Interviewer: What chemical problem does this site pose?

Designer: The target, an antirestriction protein from Gammaproteobacteria, presents a mostly helical surface where aromatic rings lie among charged side chains, many of them acidic. A binder has to cover the rings without stranding those charges away from water. Every structure and binding effect discussed here is computed, with none measured in a laboratory.

Interviewer: The target sequence is: NSGRNIKMLNGEMHIGIPNVIQITVEIMGAYAYFCPETVSMFVSEYVTDYCNPSVDFYEFEKGHGYFFPSSQRKFNVLNPREETVYTVDADEFGIAITLYTYDCIIHADTSELSPDNLAKSKSDLVKIKQLRDYLYNYAMQNFNSGNLKYITQG

The starting minibinder, of 94 residues, is: SSAEAREIYERIQAAFGADPDNEIILIPEDELSPEDDLPGLRLTGRIIVRLPRKYAHSAAQLIDDIAEDFPDAIVLSEPDPDDRDHVVLNVYVQ

Folding the sequences together gives this model.
Amino acid sequence: NSGRNIKMLNGEMHIGIPNVIQITVEIMGAYAYFCPETVSMFVSEYVTDYCNPSVDFYEFEKGHGYFFPSSQRKFNVLNPREETVYTVDADEFGIAITLYTYDCIIHADTSELSPDNLAKSKSDLVKIKQLRDYLYNYAMQNFNSGNLKYITQG
Amino acid sequence: SSAEAREIYERIQAAFGADPDNEIILIPEDELSPEDDLPGLRLTGRIIVRLPRKYAHSAAQLIDDIAEDFPDAIVLSEPDPDDRDHVVLNVYVQ
Repeated sequence: NSGRNIKMLNGEMHIGIPNVIQITVEIMGAYAYFCPETVSMFVSEYVTDYCNPSVDFYEFEKGHGYFFPSSQRKFNVLNPREETVYTVDADEFGIAITLYTYDCIIHADTSELSPDNLAKSKSDLVKIKQLRDYLYNYAMQNFNSGNLKYITQG
Repeated sequence: SSAEAREIYERIQAAFGADPDNEIILIPEDELSPEDDLPGLRLTGRIIVRLPRKYAHSAAQLIDDIAEDFPDAIVLSEPDPDDRDHVVLNVYVQ
């Protein structure tokens, strides 16, 4: 940890449900209301040893961050393509969940939207793609030596 | 308050209630059980909204408007355990 990843030491942790909702709505817009669902989906699909997926939100840079598990520090996450379980730290776990969430939002069905709502949705989704790319680059710069790379789809 | 829960319910019904495939349920204060509670909060109602994912964006916008008008309400989403093409939104009203 010597001098590595100084931004993680200087970030802001948003603790508790109301604060997490507030910061995630500020960062990703109204799609943030589906984050509890996408967190639950990730845990149920790939993680069996995390029964109460309560998360905070760690903002490592203004407008950029990731979910952070409230009570557990190590996680065993299934890579379904390899059928292999990888152990990751809380930061890596939170980053994986957040990338999964952004991917879920990016692929949201827009077929029923009016032309005005579709234009707004497209603008919102451009922002989400930018957030995802930024987080992915941050993750690969700061956690490439760990197992995070094996549990993210890129 | 119970009046706020009713108003939120009526807004959601107005937006999504015409489609019979959508399910919108108000659980008023006197029908709440321990399973309906959020820890540390005193609730006056809970609204459960089950919608196909094709409504996700319009639901998100309505929820954002509700949160602005009712800052004490907490909205938590969860997957529908019986159908992955649906989402459940829980509105907890204090």

Each variant is built on the incumbent, the best design so far, and compared with it. What about lysine in place of Ala59, in the binder's second helix?

Designer: It is expected to be a far weaker binder. Alanine only grazes the target's Phe34, and with lysine no reliable complex emerges. A long, charged side chain probably fits poorly beside that ring.

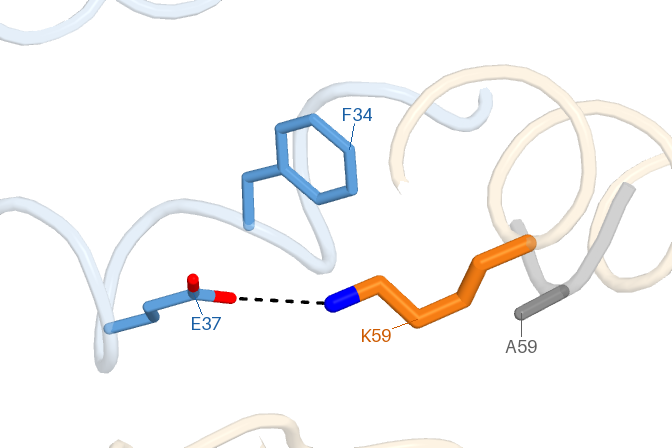
Lysine (orange) in place of Ala59 (gray), with target Phe34 and Glu37 (blue). Only one of the repeated predictions is pictured each time, with dashes for its possible hydrogen bonds; some don't hold up in repeat predictions, and the text doesn't count them.

Interviewer: And leucine in place of Ala56, in the same helix?

Designer: The modelled interaction gets stronger, making this the incumbent. Alanine meets only the target's Phe34, whereas leucine also reaches Tyr31 and Ala108, apparently filling a hydrophobic hollow. Nearby, binder Lys54 gains a salt bridge to target Glu112, and binder His57 a hydrogen bond to the Ala108 backbone.

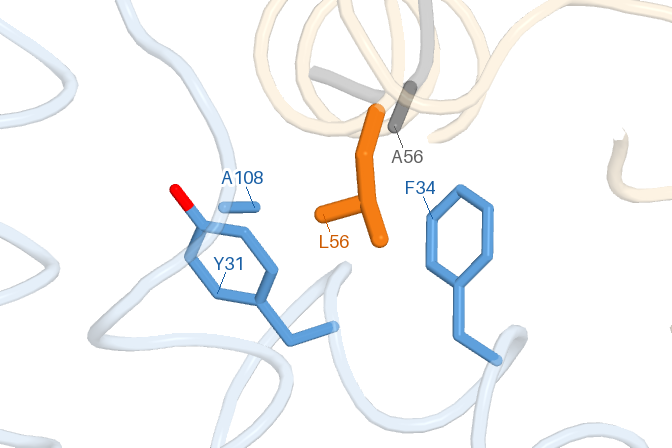
Leucine in place of Ala56, with target Tyr31, Phe34 and Ala108.

Interviewer: With Leu56 present, what does lysine in place of Ala59 do?

Designer: It is again heavily disfavored by the calculation. The light touch on target Phe34 gives way to an uncertain binding arrangement, so improved packing nearby does not rescue the lysine.

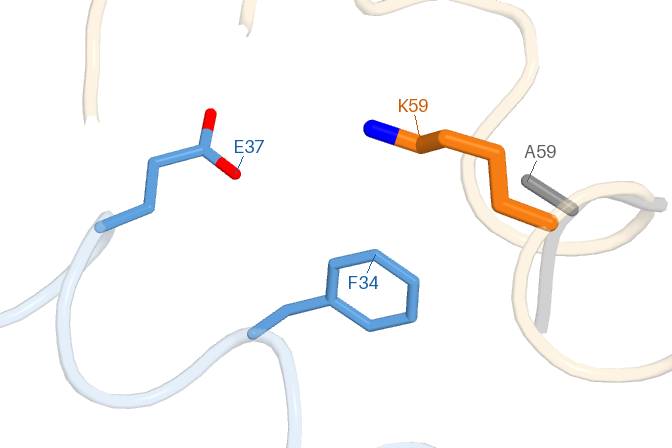
Lysine in place of Ala59, with target Phe34 and Glu37.

Interviewer: How about tyrosine in place of His86, in the fourth strand?

Designer: It is predicted to be harmless but no help, so histidine stays. Either ring merely skims the target's Glu37.

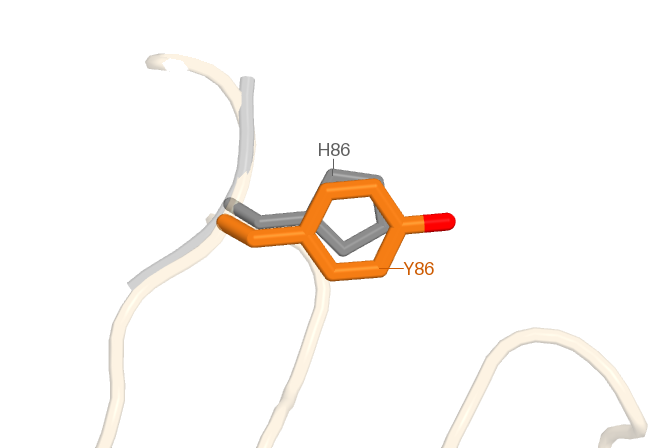
Tyrosine in place of the binder's His86.

Interviewer: What happens with isoleucine in place of Ala59?

Designer: The modelled interaction gets weaker. Isoleucine rests against target Phe34, which alanine hardly reaches, but binder Ala60 shifts its contact from target Ala30 to Phe34. As with lysine, extra bulk may disturb how the helix sits, so an added contact need not be a gain.

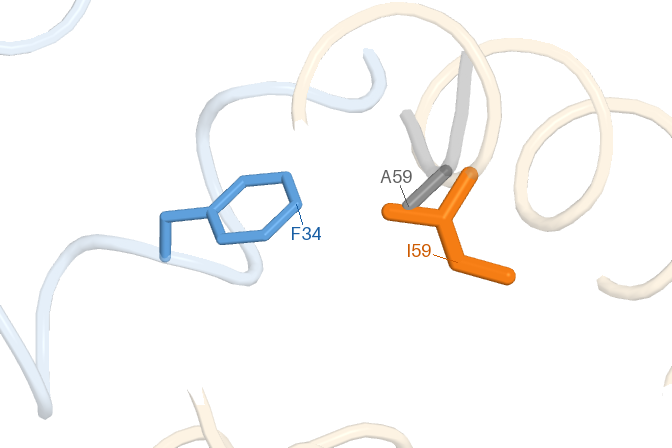
Isoleucine in place of Ala59, with target Phe34.

Interviewer: Consider together tyrosine in place of Leu26, aspartate in place of Gln61, methionine in place of Glu78 and isoleucine in place of Leu89.

Designer: That variant is expected to be a much weaker binder. In the second helix, Gln61 hydrogen-bonds to the target's Asn117 backbone and Ser121. Aspartate trades those bonds for a salt bridge to target Lys120, while approaching the like charge of Asp124. Binder position 26 stays off the interface, 78 stays marginal, and 89 still meets target Phe34. Aspartate is a plausible culprit, but its effect is not isolated.

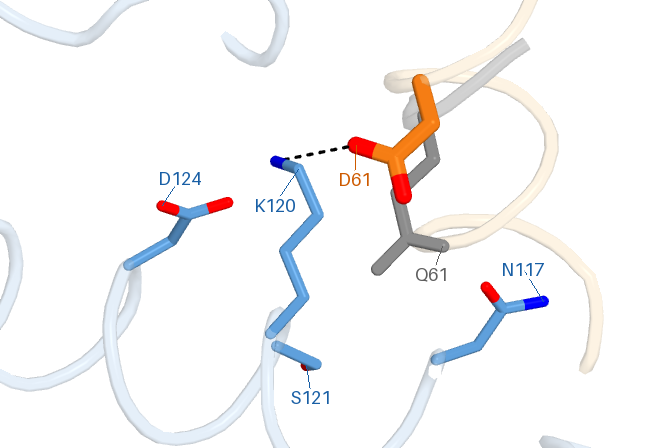
Aspartate in place of Gln61, with target Asn117, Lys120, Ser121 and Asp124.

Interviewer: And glutamate in place of Asp64, in the second helix?

Designer: This is favored by the calculation and carried forward. Both acids touch the target's Ala30, but glutamate, one methylene longer, also forms a salt bridge with its Lys120. That seems to outweigh the nearness of target Asp124.

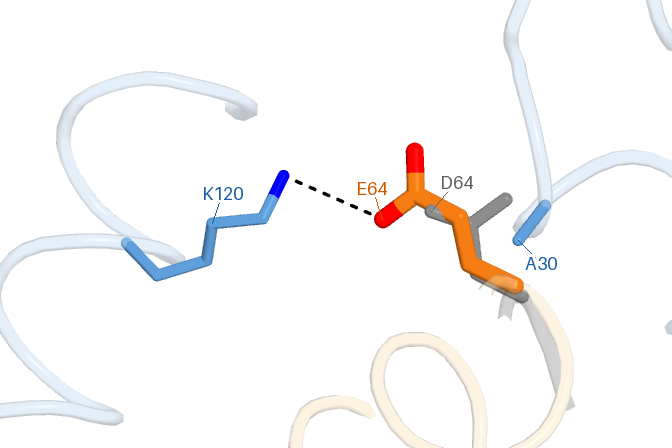
Glutamate in place of Asp64, with target Ala30 and Lys120.

Interviewer: What about asparagine in place of the binder's Asp37?

Designer: Predicted binding is essentially unchanged, and the incumbent stands. This loop position makes no consistent contact with the target, whether charged or neutral.

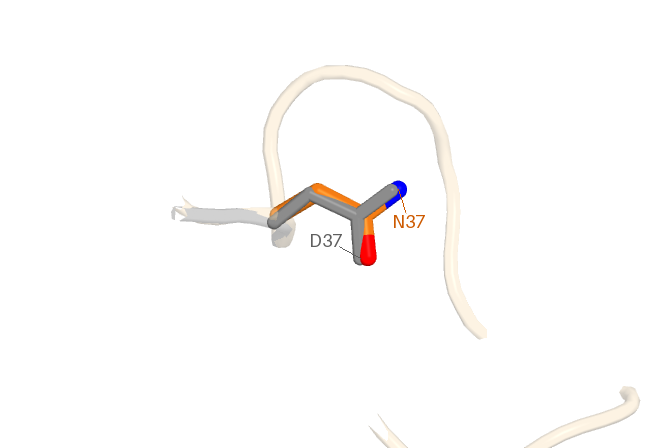
Asparagine in place of the binder's Asp37.

Interviewer: How does glutamate in place of Gln61 fare?

Designer: It is predicted to be harmful. The hydrogen bonds to target Asn117 and Ser121 disappear. Glutamate pairs with target Lys120, close to Asp124, while binder Glu64 loses its own bridge to that lysine. The binder's two acids appear to compete for one partner, and a carboxylate cannot donate hydrogen bonds as the amide does.

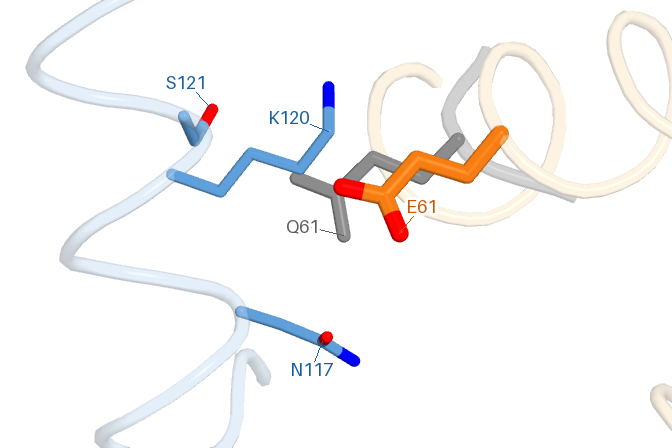
Glutamate in place of Gln61, with target Asn117, Lys120 and Ser121.

Interviewer: And valine in place of Ser77, in the third strand?

Designer: The modelled interaction gets far weaker. Serine hydrogen-bonds to the target backbone at Tyr33, Phe34 and Glu37. Valine makes backbone-to-backbone bonds with Tyr33 and Glu37 and leans on the aromatic residues, but the bond to Phe34 is gone. Nonpolar contact seems a poor exchange for a small, well-placed hydroxyl.

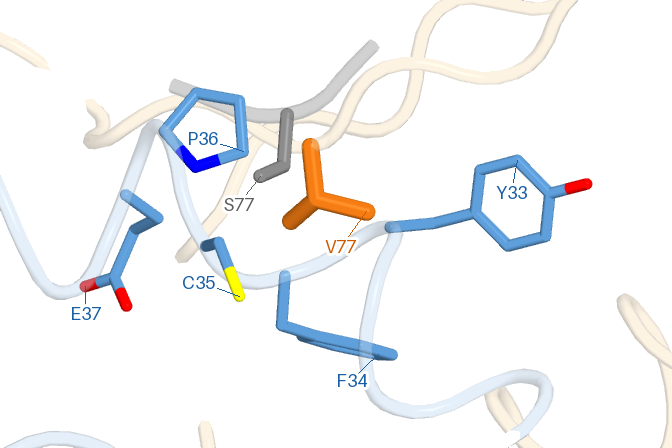
Valine in place of Ser77, with target Tyr33, Phe34 and Glu37.

Interviewer: Take aspartate in place of Arg53, leucine in place of Lys54, alanine in place of Leu56 and glutamate in place of Ala60.

Designer: The combination is strongly disfavored, and the calculation cannot place the binder reliably. It removes Arg53, which bridges to target Glu37, and Lys54, which lies against target Asp109 and Glu112. It also shrinks the leucine and puts an acid where alanine meets target Ala30 and Tyr31. Any of these could contribute.

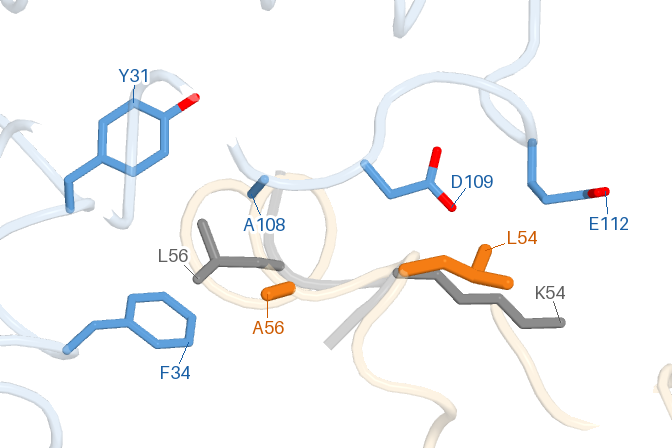
Leucine in place of Lys54 and alanine in place of Leu56, overlaid on the earlier design's pose, with target Tyr31, Phe34, Ala108, Asp109 and Glu112.

Interviewer: What does phenylalanine in place of Val75 do, in the third strand?

Designer: The modelled interaction stays about level, so valine remains. Both side chains lie against target Tyr33. A few contacts elsewhere slip, including binder Leu56 with target Tyr31, perhaps offsetting any benefit from the larger ring.

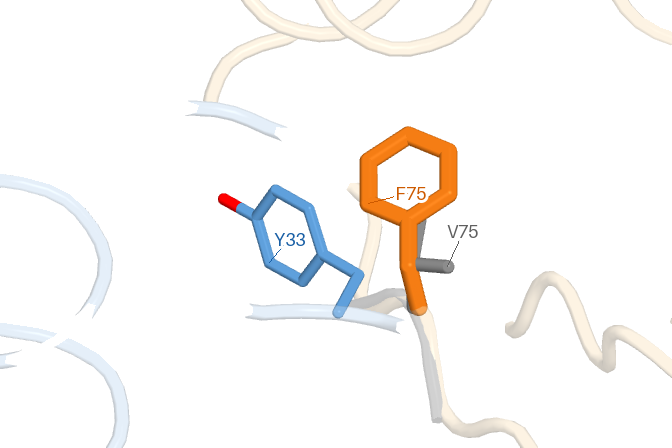
Phenylalanine in place of Val75, with target Tyr33.

Interviewer: And aspartate in place of Glu78, along that strand?

Designer: It is expected to be a weaker binder. Either acid only brushes target Glu37. Binder Ala60 and Glu64 lose touch with target Ala30, but the local contacts offer no clear explanation.

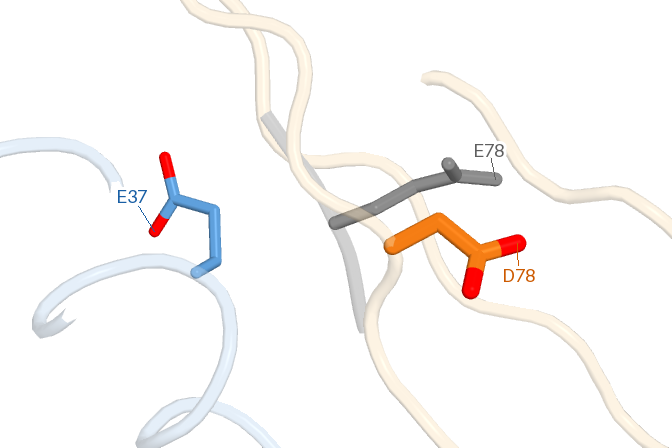
Aspartate in place of Glu78, with target Glu37.

Interviewer: What about lysine in place of Leu56?

Designer: The calculation disfavors it. Lysine still reaches the target's Phe34 and Ala108 but loses Tyr31. Its slender chain probably fills the hollow less well than branched leucine, and it brings a charge to nonpolar surroundings.

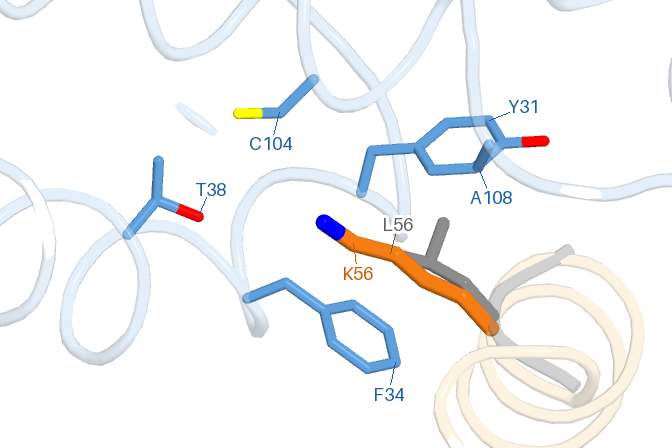
Lysine in place of Leu56, with target Tyr31, Phe34 and Ala108.

Interviewer: Consider together glutamate in place of Ala3, alanine in place of Ser58, leucine in place of Ala67 and arginine in place of Gln94.

Designer: The set is predicted to be helpful, and all four join the incumbent. In the second helix, Leu67 settles against target Tyr33, which alanine scarcely reaches. Position 58 remains at the fringe of target Leu113 and Asn117, while positions 3 and 94 make no lasting contact. Binder Gln61 also gains a hydrogen bond to Asn117. Covering Tyr33 is an appealing explanation, though no substitution can be credited alone.

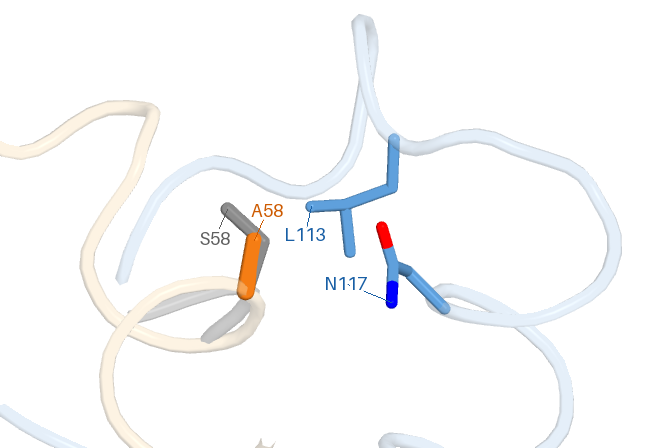
Alanine in place of Ser58, with target Leu113 and Asn117.

Interviewer: Take aspartate in place of Leu56, isoleucine in place of Ala58, valine in place of Leu67 and tyrosine in place of Glu78.

Designer: A much weaker binder is expected, with no dependable arrangement of the complex. An acid where leucine covers target Tyr31, Phe34 and Ala108 would plausibly be costly, but the other substitutions may share the blame.

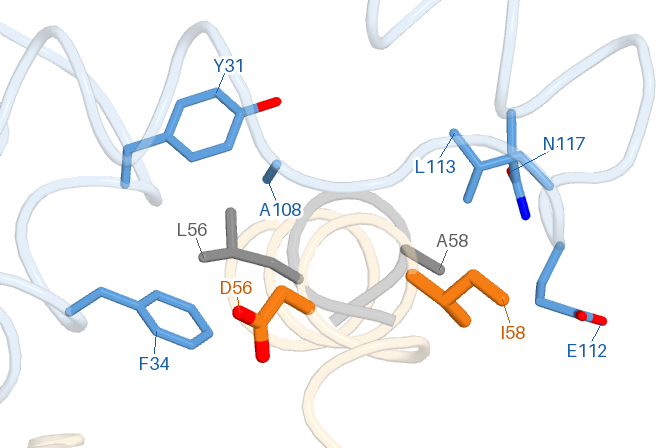
Aspartate in place of Leu56 and isoleucine in place of Ala58, with target Tyr31, Phe34, Ala108, Leu113 and Asn117.

Interviewer: How does tyrosine in place of Ser77 fare?

Designer: It is predicted to be very harmful. Tyrosine lies against target Pro36 and Glu37 but loses serine's hydrogen bonds to the target backbone. Its hydroxyl presumably sits too far out to substitute. Together with valine, this suggests that both size and polarity matter here.

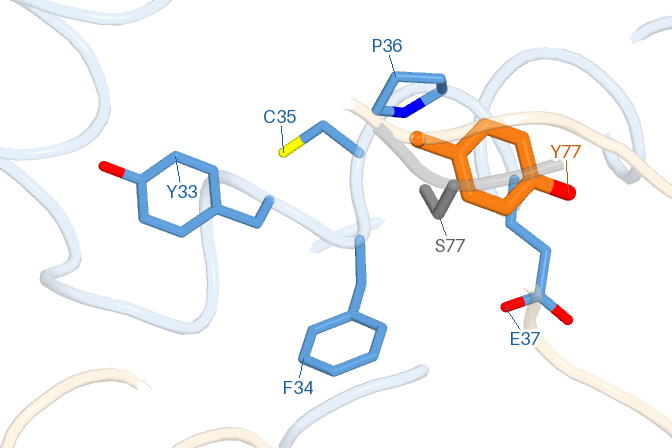
Tyrosine in place of Ser77, with target Tyr33, Phe34, Pro36 and Glu37.

Interviewer: And alanine in place of Leu56, on its own?

Designer: The modelled interaction gets far weaker, so leucine stays. Alanine keeps target Phe34 but gives up Tyr31 and Ala108, and binder Lys54 loses its salt bridge to target Glu112. Leucine appears to support neighboring contacts as well as making its own.

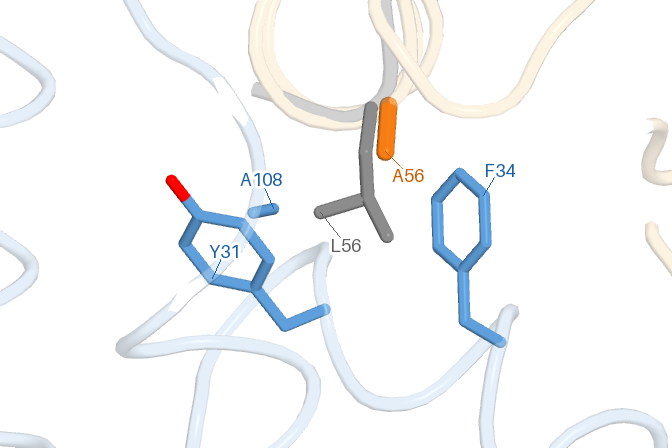
Alanine in place of Leu56, with target Tyr31, Phe34 and Ala108.

Interviewer: Which design comes out best overall?

Designer: The one carrying Glu3, Leu56, Ala58, Glu64, Leu67 and Arg94. It is expected to be a far stronger binder than the start, and its interface is predicted with confidence. Its sequence is: SSEEAREIYERIQAAFGADPDNEIILIPEDELSPEDDLPGLRLTGRIIVRLPRKYLHAAAQLIEDILEDFPDAIVLSEPDPDDRDHVVLNVYVR

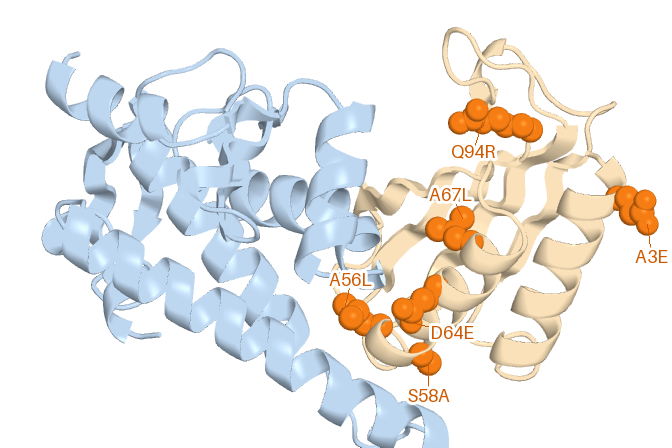
The final complex, with the target pale blue, the binder pale orange and side chains that differ from the start as orange spheres.

Interviewer: So what does this target want from a binder?

Designer: The predictions favor hydrophobic cover for its aromatic patch. Binder Leu56 spans target Tyr31, Phe34 and Ala108, while binder Ile63, Leu67, Val75, Val87 and Leu89 surround target Tyr33 and Phe34. They also favor precise hydrogen bonding, with a small serine at binder position 77 for the target backbone and a neutral glutamine at 61 for target Asn117. Binder His57 bonds to target Tyr31 and the Ala108 backbone, though no variant tests it.

Among the charges, the predictions favor glutamate at 64, long enough to reach target Lys120. The binder's Arg53, Lys54 and Arg84 pair with the target's Glu37, Glu112 and Glu45 respectively, although their separate contributions are unknown.

The calculations argue against bulk at binder position 59, a small or charged residue at 56, an acid at 61, larger side chains at 77 and, for unclear reasons, aspartate at 78.